Design review of a minibinder against a RelE/ParE family toxin

The starting design is a 64-residue minibinder of three helices, set against a bacterial RelE/ParE family toxin from a type II toxin-antitoxin system. Its first and third helices make most of the contact. All structures here are computed, and every statement about binding comes from a prediction for the interface, not from a measurement.

Target sequence: MTQAWQVVFYELPSGRCPVAEFITAQSKSDQALILAELDELQAFGPFPRGNKLRPLRGRLWELRFRGSRCPYRFLFFRASERKIVVVHAFCKQSRKTPQRDLELALRRMREYLSRN

Starting binder sequence: MSPEIFAKRLEKVDKAKNEDELFAVIDEAVEDRAKVQGSPLSEEQEKNMYSLLYTVLGEIFRSR

Predicted complex (target, then binder):
């Protein structure tokens, strides 16, 4: 029996959604690519399939794929058995995940877990 | 679903005049998923698809 996964985005206290805002800033072709990748994540869950999913630190994982403008990174964690929370997204400019982006994602993950 | 299918959905979102038309685009995506799956979606699958697509497509719609 195929299990249903839920992909949700981290929301700031104001209700703004930084990941959704990031997506709106990308080209239409890259928006389409991003949506297709998130749709796959929801359909198949956070289990590695090829090289797109990679552990980063603790419970934090990385979804990675190349767009027309940049190598995209979507940072997420599994909040419950069937829920994935995407906390941060960015266009990678170096081979390593920048410390700034990693620390932001870890802070958002801890904030999410403390209130849920 | 392929990037090509989502590109067509994004074109429809750009032309949507109100949230009813936005939800019509999401309805199409749910129907397409059921066809690809070869079976009806469960209630949970539909709910999750609506939630994710509304989060992203809704933000795009409001940002126009």
């Amino acid at each position: 029996m195929t299990q249903a996964w839920q992909v949700v985005f981290y929301e700031l206290p104001s209700g703004r959604c930084p990941v959704a805002e990031f997506i709106t800033a990308q080209s239409k072709s890259d928006q389409a690519l991003i949506l297709a990748e998130l749709d796959e994540l929801q359909a198949f869950g956070p289990f590695p399939r090829g090289n797109k999913l990679r552990p980063l630190r603790g419970r934090l994982w990385e979804l990675r794929f190349r767009g027309s403008r940049c190598p995209y990174r979507f940072l997420f964690f599994r909040a419950s058995e069937r829920k994935i929370v995407v906390v941060h997204a960015f266009c990678k400019q170096s081979r390593k995940t920048p410390q700034r982006d990693l620390e932001l994602a870890l802070r958002r993950m801890r904030e999410y877990l403390s209130r849920n | 679903m392929s990037p090509e299918i989502f590109a067509k959905r994004l074109e429809k979102v750009d032309k949507a005049k109100n949230e009813d038309e936005l939800f019509a685009v999401i309805d199409e995506a749910v129907e397409d998923r059921a066809k690809v799956q070869g079976s009806p979606l469960s209630e949970e699958q539909e709910k999750n698809m609506y939630s994710l697509l509304y989060t992203v497509l809704g933000e795009i719609f409001r940002s126009r």

On the binder's first helix, Pro3, Phe6 and Leu10 lie along the target helix that carries Gln31, Ala32, Leu33, Leu35 and Ala36, while binder Asp14 forms a salt bridge with target Lys28. Target Asp39 pairs with Arg33 of the binder's second helix and hydrogen bonds to the backbone of binder Met1. On the third helix, Asn48 meets the target's N-terminal stretch, and Leu52, Thr55 and Val56 cover a hydrophobic patch around target Phe9. Binder Glu59 and Ile60 follow, resting on target Ala20, Thr24 and Gln31. Each variant is made from, and compared with, the best design so far, called the parent.

Pro3→Phe + Asn48→Tyr gives a large predicted loss. In the parent, Pro3 rests on target Leu33 and Ala36, and Asn48 hydrogen bonds to the backbone of target Trp5, lies against Gln6 and uses its own backbone to bond with Gln42. With aromatic rings at both positions, the binder has no reliable modelled placement. There are thus no new contacts to read, and the loss cannot be assigned to either edit.

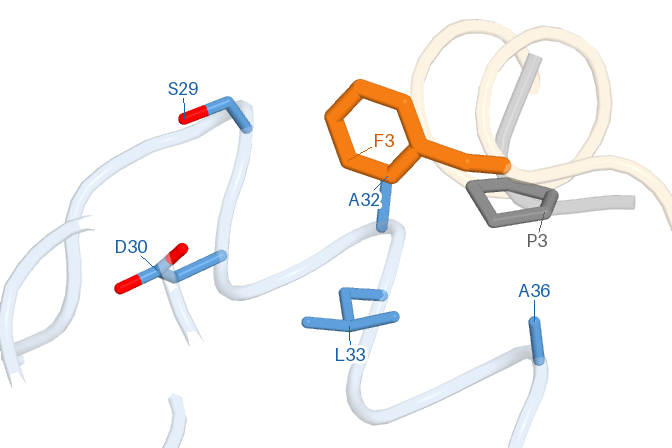
Pro3→Phe, with the variant laid onto the parent's pose near target Ala32, Leu33 and Ala36; the old side chain is gray, the new one orange and the target's residues blue. The close-ups each come from a single predicted structure, whose polar contacts are dashed; some don't hold up in repeat predictions, and the text doesn't count them.

Val56→Ala leaves predicted binding essentially unchanged. Valine fits against target Phe9, Ile23 and Leu35, whereas alanine only grazes Phe9 and Leu35, and binder Glu59 also loses its contact with target Thr24. Thinner packing costs little here, perhaps because the neighbouring binder residues still cover the patch. The parent keeps Val56.

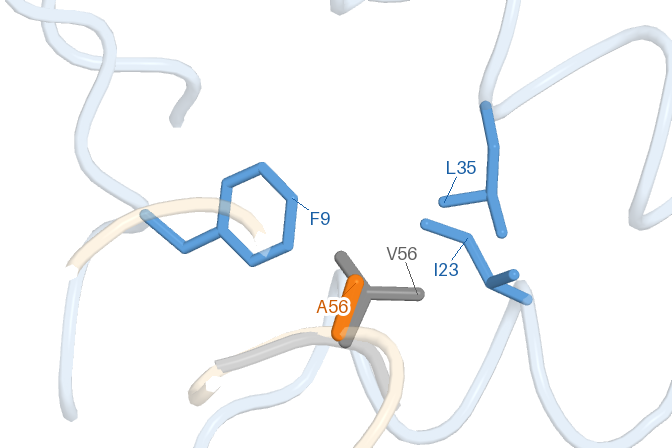
Val56→Ala beside target Phe9, Ile23 and Leu35.

With Arg33→Ile, predicted affinity decreases sharply. The arginine reaches from the second helix to form a salt bridge with target Asp39, and without it the model finds no dependable arrangement for the complex. Isoleucine is short and uncharged and cannot partner a carboxylate, so the missing bridge is a likely cause, although an effect on the binder's own fold is also possible.

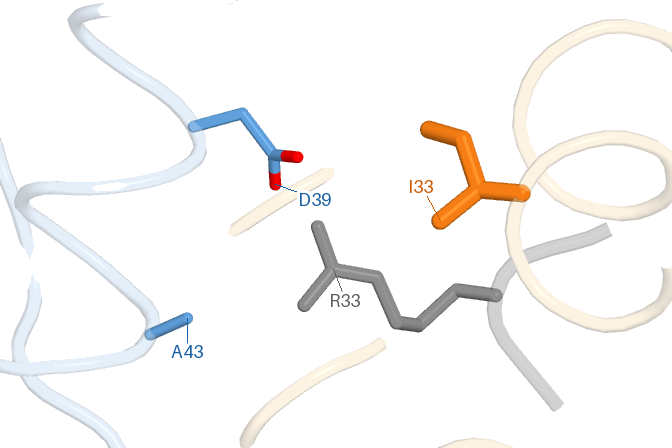
Arg33→Ile near target Asp39 and Ala43.

The Ile60→Tyr variant scores far below the parent. Both side chains sit against target Gln31, and the variant even adds packing between binder Asn48 and target Gln42, so the contacts do not explain the drop. The larger ring may be hard to fit at this end of the third helix. Ile60 stays.

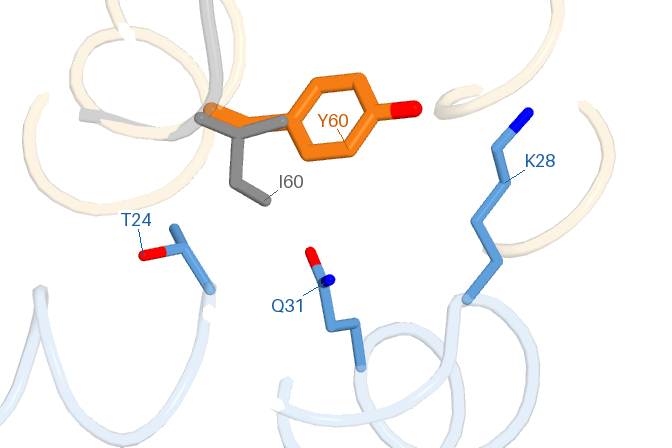
Ile60→Tyr among target Thr24, Lys28 and Gln31.

Asn48→Asp is expected to be a much weaker binder. No trustworthy pose remains to replace the parent's contacts with target Trp5, Gln6 and Gln42. Aspartate has nearly the shape of asparagine, but it cannot donate a hydrogen bond and it carries a negative charge. A plausible reading is that a carboxylate is costly to enclose against the target's backbone here.

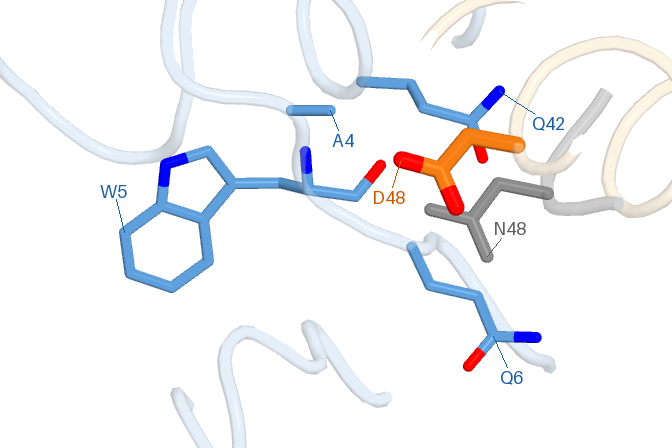
Asn48→Asp with target Ala4, Trp5, Gln6 and Gln42.

Predicted binding is improved by Ser51→Asp. The serine, one turn along the third helix from Asn48, has no lasting contact with the target, and the aspartate just brushes target Gln6. A carboxylate at this rim position could suit the glutamine's amide while remaining hydrated, but so light a touch is only a partial explanation. Asp51 is carried forward into the new parent.

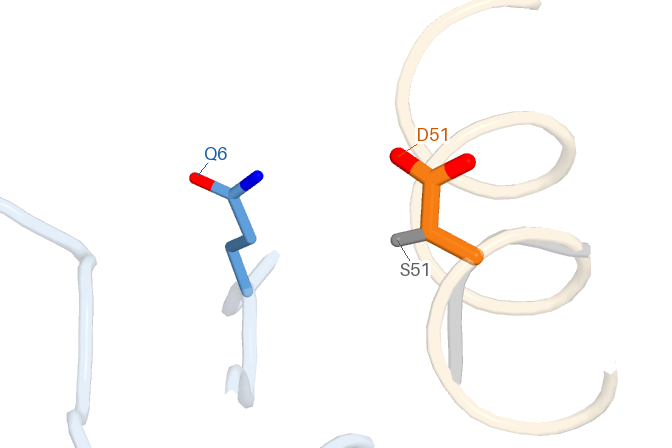
Ser51→Asp next to target Gln6.

Glu21→Asp, on the binder's second helix, brings a predicted gain. Neither side chain keeps any contact with the target, and the edit preserves the charge while removing one methylene group. The interface offers no explanation, and any effect is presumably indirect, through the binder's own structure. The parent now carries both Asp21 and Asp51.

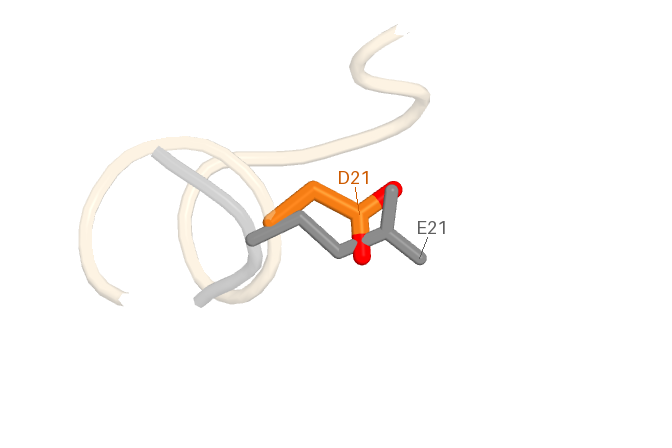
Glu21→Asp on the binder, with no target residue close enough to be drawn.

For Met1→Tyr + Asn48→Gln, predicted binding is greatly reduced. Tyr1 lies against target Asp39, Ala43 and Phe44, but the backbone hydrogen bond that Met1 makes to Asp39 is gone. Gln48 still touches target Gln6 yet loses the bonds to Trp5 and Gln42, and binder Glu44 comes away from target Ala4. The added aromatic packing seems not to make up for what is lost, though the two edits cannot be judged separately. Neither is kept.

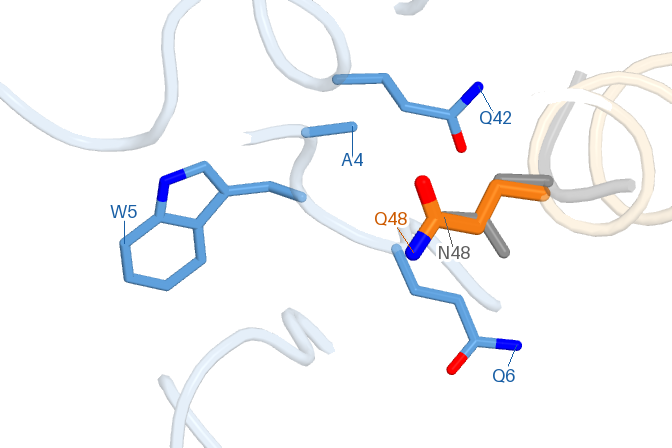
Asn48→Gln, one edit of the pair, with target Ala4, Trp5, Gln6 and Gln42.

Met49→Phe scores about level with the parent. The methionine only skims target Asp39 and Gln42, while the phenylalanine settles against Asp39, and farther along the helix binder Ser63 gains contact with target Thr24. A nonpolar ring has little to offer a carboxylate, which may be why the closer fit brings no benefit. Met49 remains.

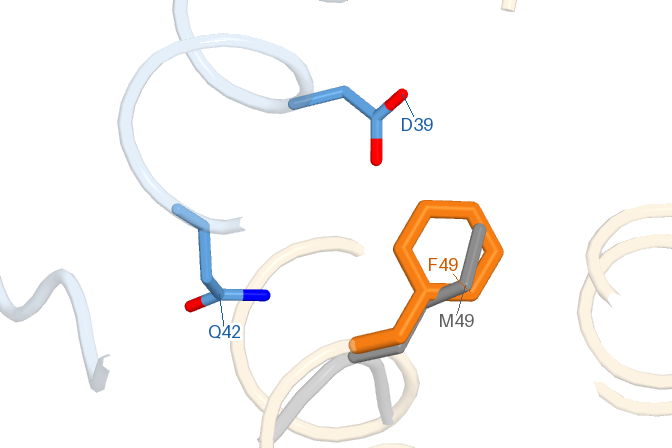
Met49→Phe beside target Asp39 and Gln42.

Leu52→Ile + Val56→Ser produces a steep predicted loss. In the parent, Leu52 nestles among target Val7, Phe9, Leu38 and Gln42, with Val56 continuing the packing toward Ile23 and Leu35; the variant cannot be placed on the target with confidence. Isoleucine moves the branch point closer to the backbone, and serine puts a hydroxyl into a nonpolar site. Since alanine at 56 is tolerated in the starting design, smaller size there is probably not the whole cause. The polarity, the altered shape at 52, or both could be responsible.

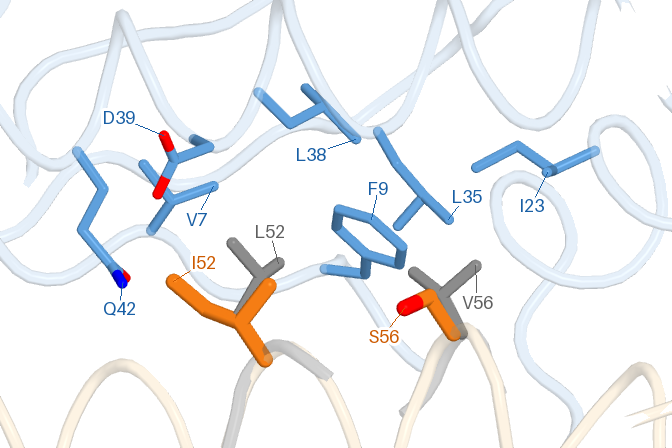
Leu52→Ile + Val56→Ser, with the variant laid onto the parent's pose among target Val7, Phe9, Ile23, Leu35 and Leu38.

With Arg9→Tyr + Glu59→His, predicted affinity increases. Binder position 9 makes no steady contact with the target as either residue. At 59, the glutamate lies on target Ala20 and Thr24 with its charge close to that of target Glu21. Histidine removes that repulsion, packs against Ala20, Glu21 and Thr24, and hydrogen bonds to Thr24. This makes His59 the more obvious source of the gain, but it is not tested alone, and Tyr9 may contribute through the fold. Both edits join Asp21 and Asp51 in the parent.

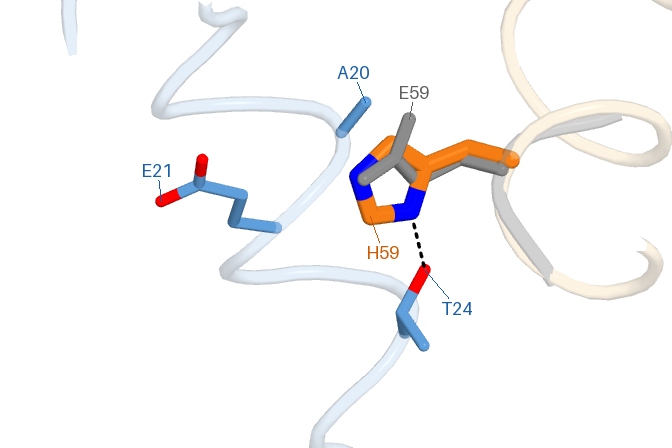
Glu59→His, one edit of the pair, against target Ala20, Glu21 and Thr24.

Glu31→Ala + Tyr50→Arg makes no appreciable difference to predicted affinity. Neither binder position holds a contact with the target before or after. Together the edits make the binder more positive, and that shift away from the interface appears to matter little. They are not carried forward.

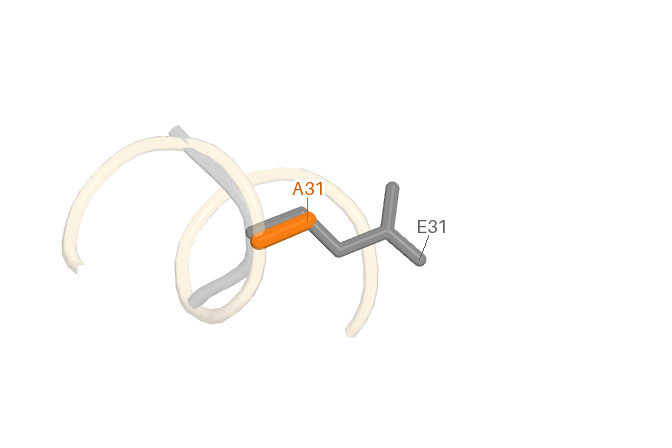
Glu31→Ala, one edit of the pair, with no target residue near enough to be drawn.

Asn48→Tyr, this time alone, leaves predicted binding about where it is. The tyrosine gives up the hydrogen bond to the backbone of target Trp5, spreads over Ala4, Trp5 and Gln6, and retains the backbone bond to Gln42. Broader packing apparently can substitute for the Trp5 bond, which aspartate seems unable to do. The result casts suspicion on Pro3→Phe in the earlier pairing, but the parent has changed since then, so it does not settle the matter. Asn48 stays.

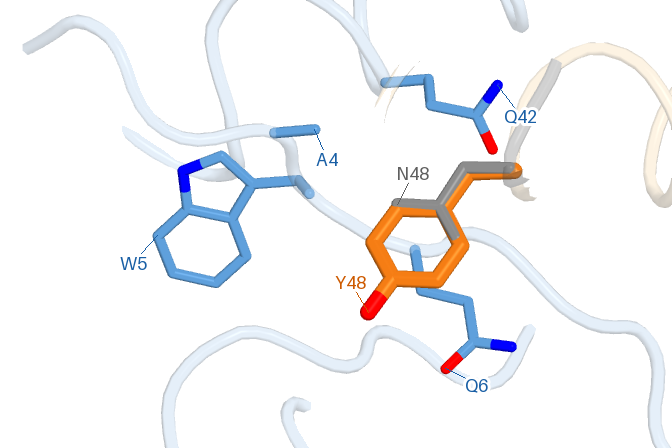
Asn48→Tyr with target Ala4, Trp5, Gln6 and Gln42.

The Phe6→Ile variant is expected to bind about as well as the parent. Isoleucine keeps the contacts with target Ala32, Leu35 and Ala36 but does not reach Asp39. Around it, binder Pro3 gains contact with target Ala32, binder Arg33 packs against Asp39, and binder Leu10 loses target Leu35. The first helix seems able to adjust around a smaller hydrophobic residue, so the ring is not essential. The parent retains Phe6.

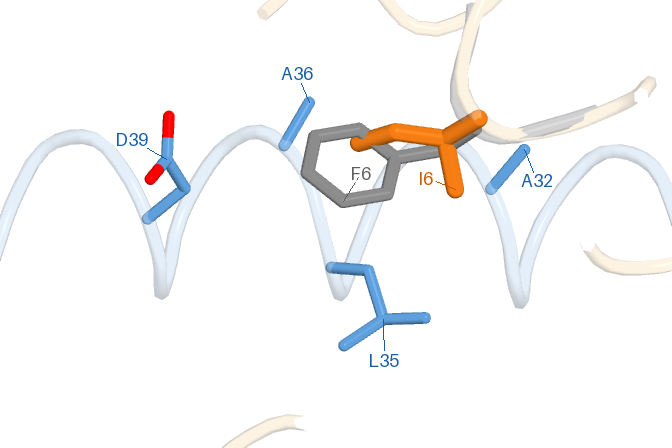
Phe6→Ile against target Ala32, Leu35, Ala36 and Asp39.

Leu53→Val gives neither a predicted gain nor a loss. The leucine is only just within reach of target Leu35, and the shorter valine has no steady target contact. Although it follows Leu52 in sequence, this position points in a different direction around the helix and seems to contribute little directly. Leu53 is kept.

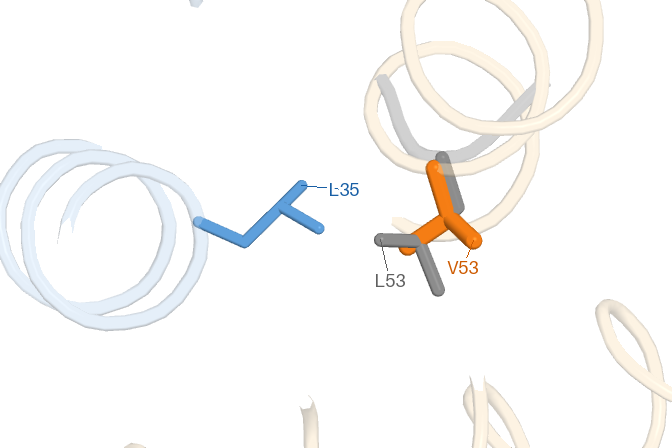
Leu53→Val near target Leu35.

Predicted binding is unchanged by Pro3→Asn. The asparagine still touches target Leu33 but loses the proline's contact with Ala36. At the start of the first helix, on the edge of the interface, a polar side chain can probably stay in water at little cost. The edit is not adopted.

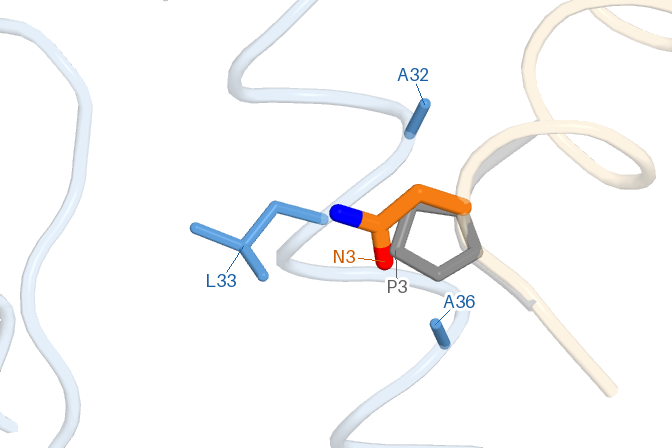
Pro3→Asn beside target Ala32, Leu33 and Ala36.

Pro3→Met scores much the same as the parent. The longer, flexible side chain lies across target Ser29, Ala32 and Leu33 and leaves Ala36. With a polar and a nonpolar replacement both tolerated, the exact packing at this position appears unimportant, though that need not extend to a rigid aromatic ring. Pro3 remains.

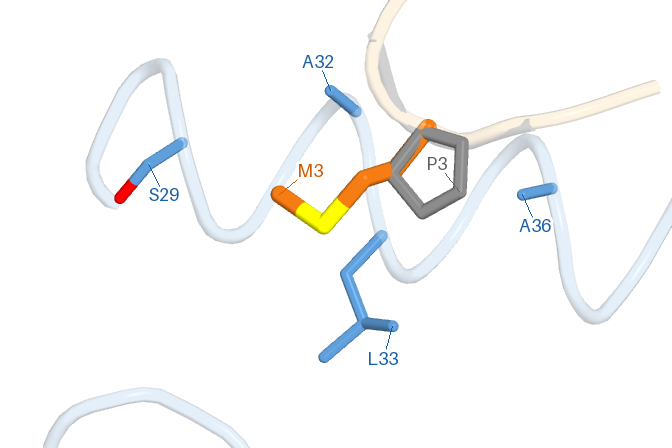
Pro3→Met along target Ser29, Ala32, Leu33 and Ala36.

Asp21→Glu + His59→Asn holds predicted affinity roughly steady. Binder position 21, back to its starting residue, still has no target contact. Asn59 gives up the histidine's packing on target Glu21 and Thr24, but it stays against Ala20, keeps a hydrogen bond to Thr24 and adds one to the Ala20 backbone. This suggests that a neutral hydrogen-bonding side chain suits the site, with or without a ring. Because the reversal at 21 undoes an earlier gain, the edits could also be offsetting each other. The parent keeps Asp21 and His59.

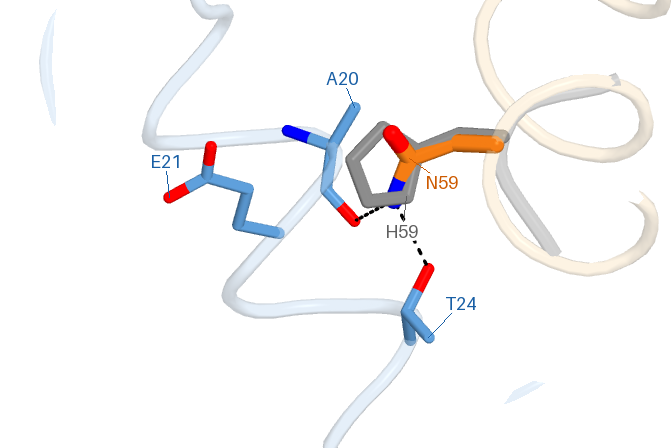
His59→Asn, one edit of the pair, with target Ala20, Glu21 and Thr24.

For Lys47→Arg + Ser63→Gln, predicted binding is on a par with the parent. Position 47 stays positive and makes no steady target contact. Gln63 rests against target Thr24, which the serine only grazes, but this extra contact near the binder's C-terminus seems too peripheral to count. Neither edit is retained.

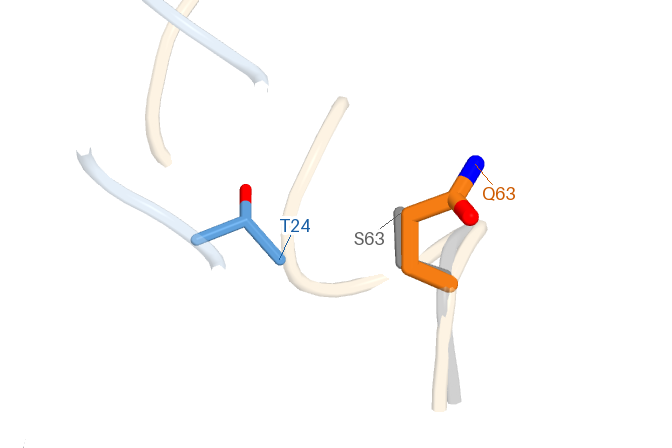
Ser63→Gln, one edit of the pair, next to target Thr24.

The best design overall is the starting binder with Arg9→Tyr + Glu21→Asp + Ser51→Asp + Glu59→His, and it scores far above the start in predicted binding. Its modelled interface is confident and preserves most of the original contacts. Besides the new contacts of His59, binder Glu44 forms a salt bridge with target Arg82, binder Gln45 lies against target Ala4, and binder Ile60 now rests on target Thr24 rather than Gln31.

Final binder sequence: MSPEIFAKYLEKVDKAKNEDDLFAVIDEAVEDRAKVQGSPLSEEQEKNMYDLLYTVLGHIFRSR

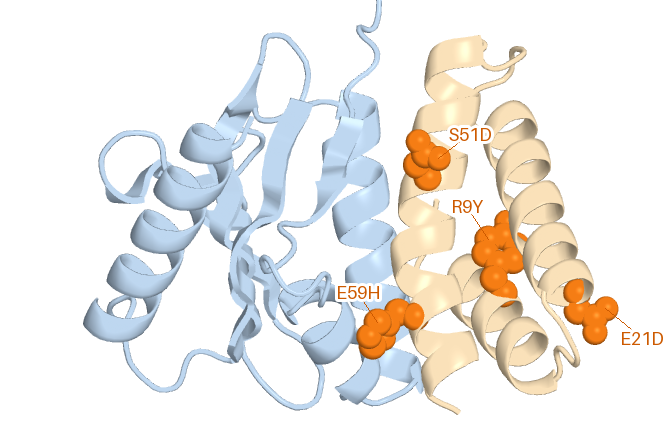
The whole final complex, with the target pale blue, the binder pale orange and the side chains that differ from the start as orange spheres.

Against this target, the predictions favor a nonpolar centre surrounded by well-matched polar groups. Binder Leu52 and a small hydrophobic residue at 56 cover the patch around target Phe9, while a hydrophobic residue at 6, phenylalanine or isoleucine, lies with Leu10 along the target helix at Ala32 and Leu35. The predictions favor keeping Arg33 opposite target Asp39, asparagine or tyrosine at 48 against the target's N-terminal stretch, and aspartate at 51 beside target Gln6. At 59 they point to histidine or asparagine, bonding to target Thr24, over an acid next to target Glu21, though the evidence comes from paired edits. Binder Asp21 and Tyr9 accompany predicted gains without any contact to explain them.

The edits to avoid, on these predictions, are isoleucine at 33, aspartate at 48 and tyrosine at 60, along with the pairs Leu52→Ile + Val56→Ser and Met1→Tyr + Asn48→Gln. Pro3→Phe + Asn48→Tyr also fares poorly, leaving phenylalanine at 3 suspect. Added packing at binder positions 3, 49 and 63 brings no predicted gain, so the chemical match at a contact appears to matter more than the amount of surface touched.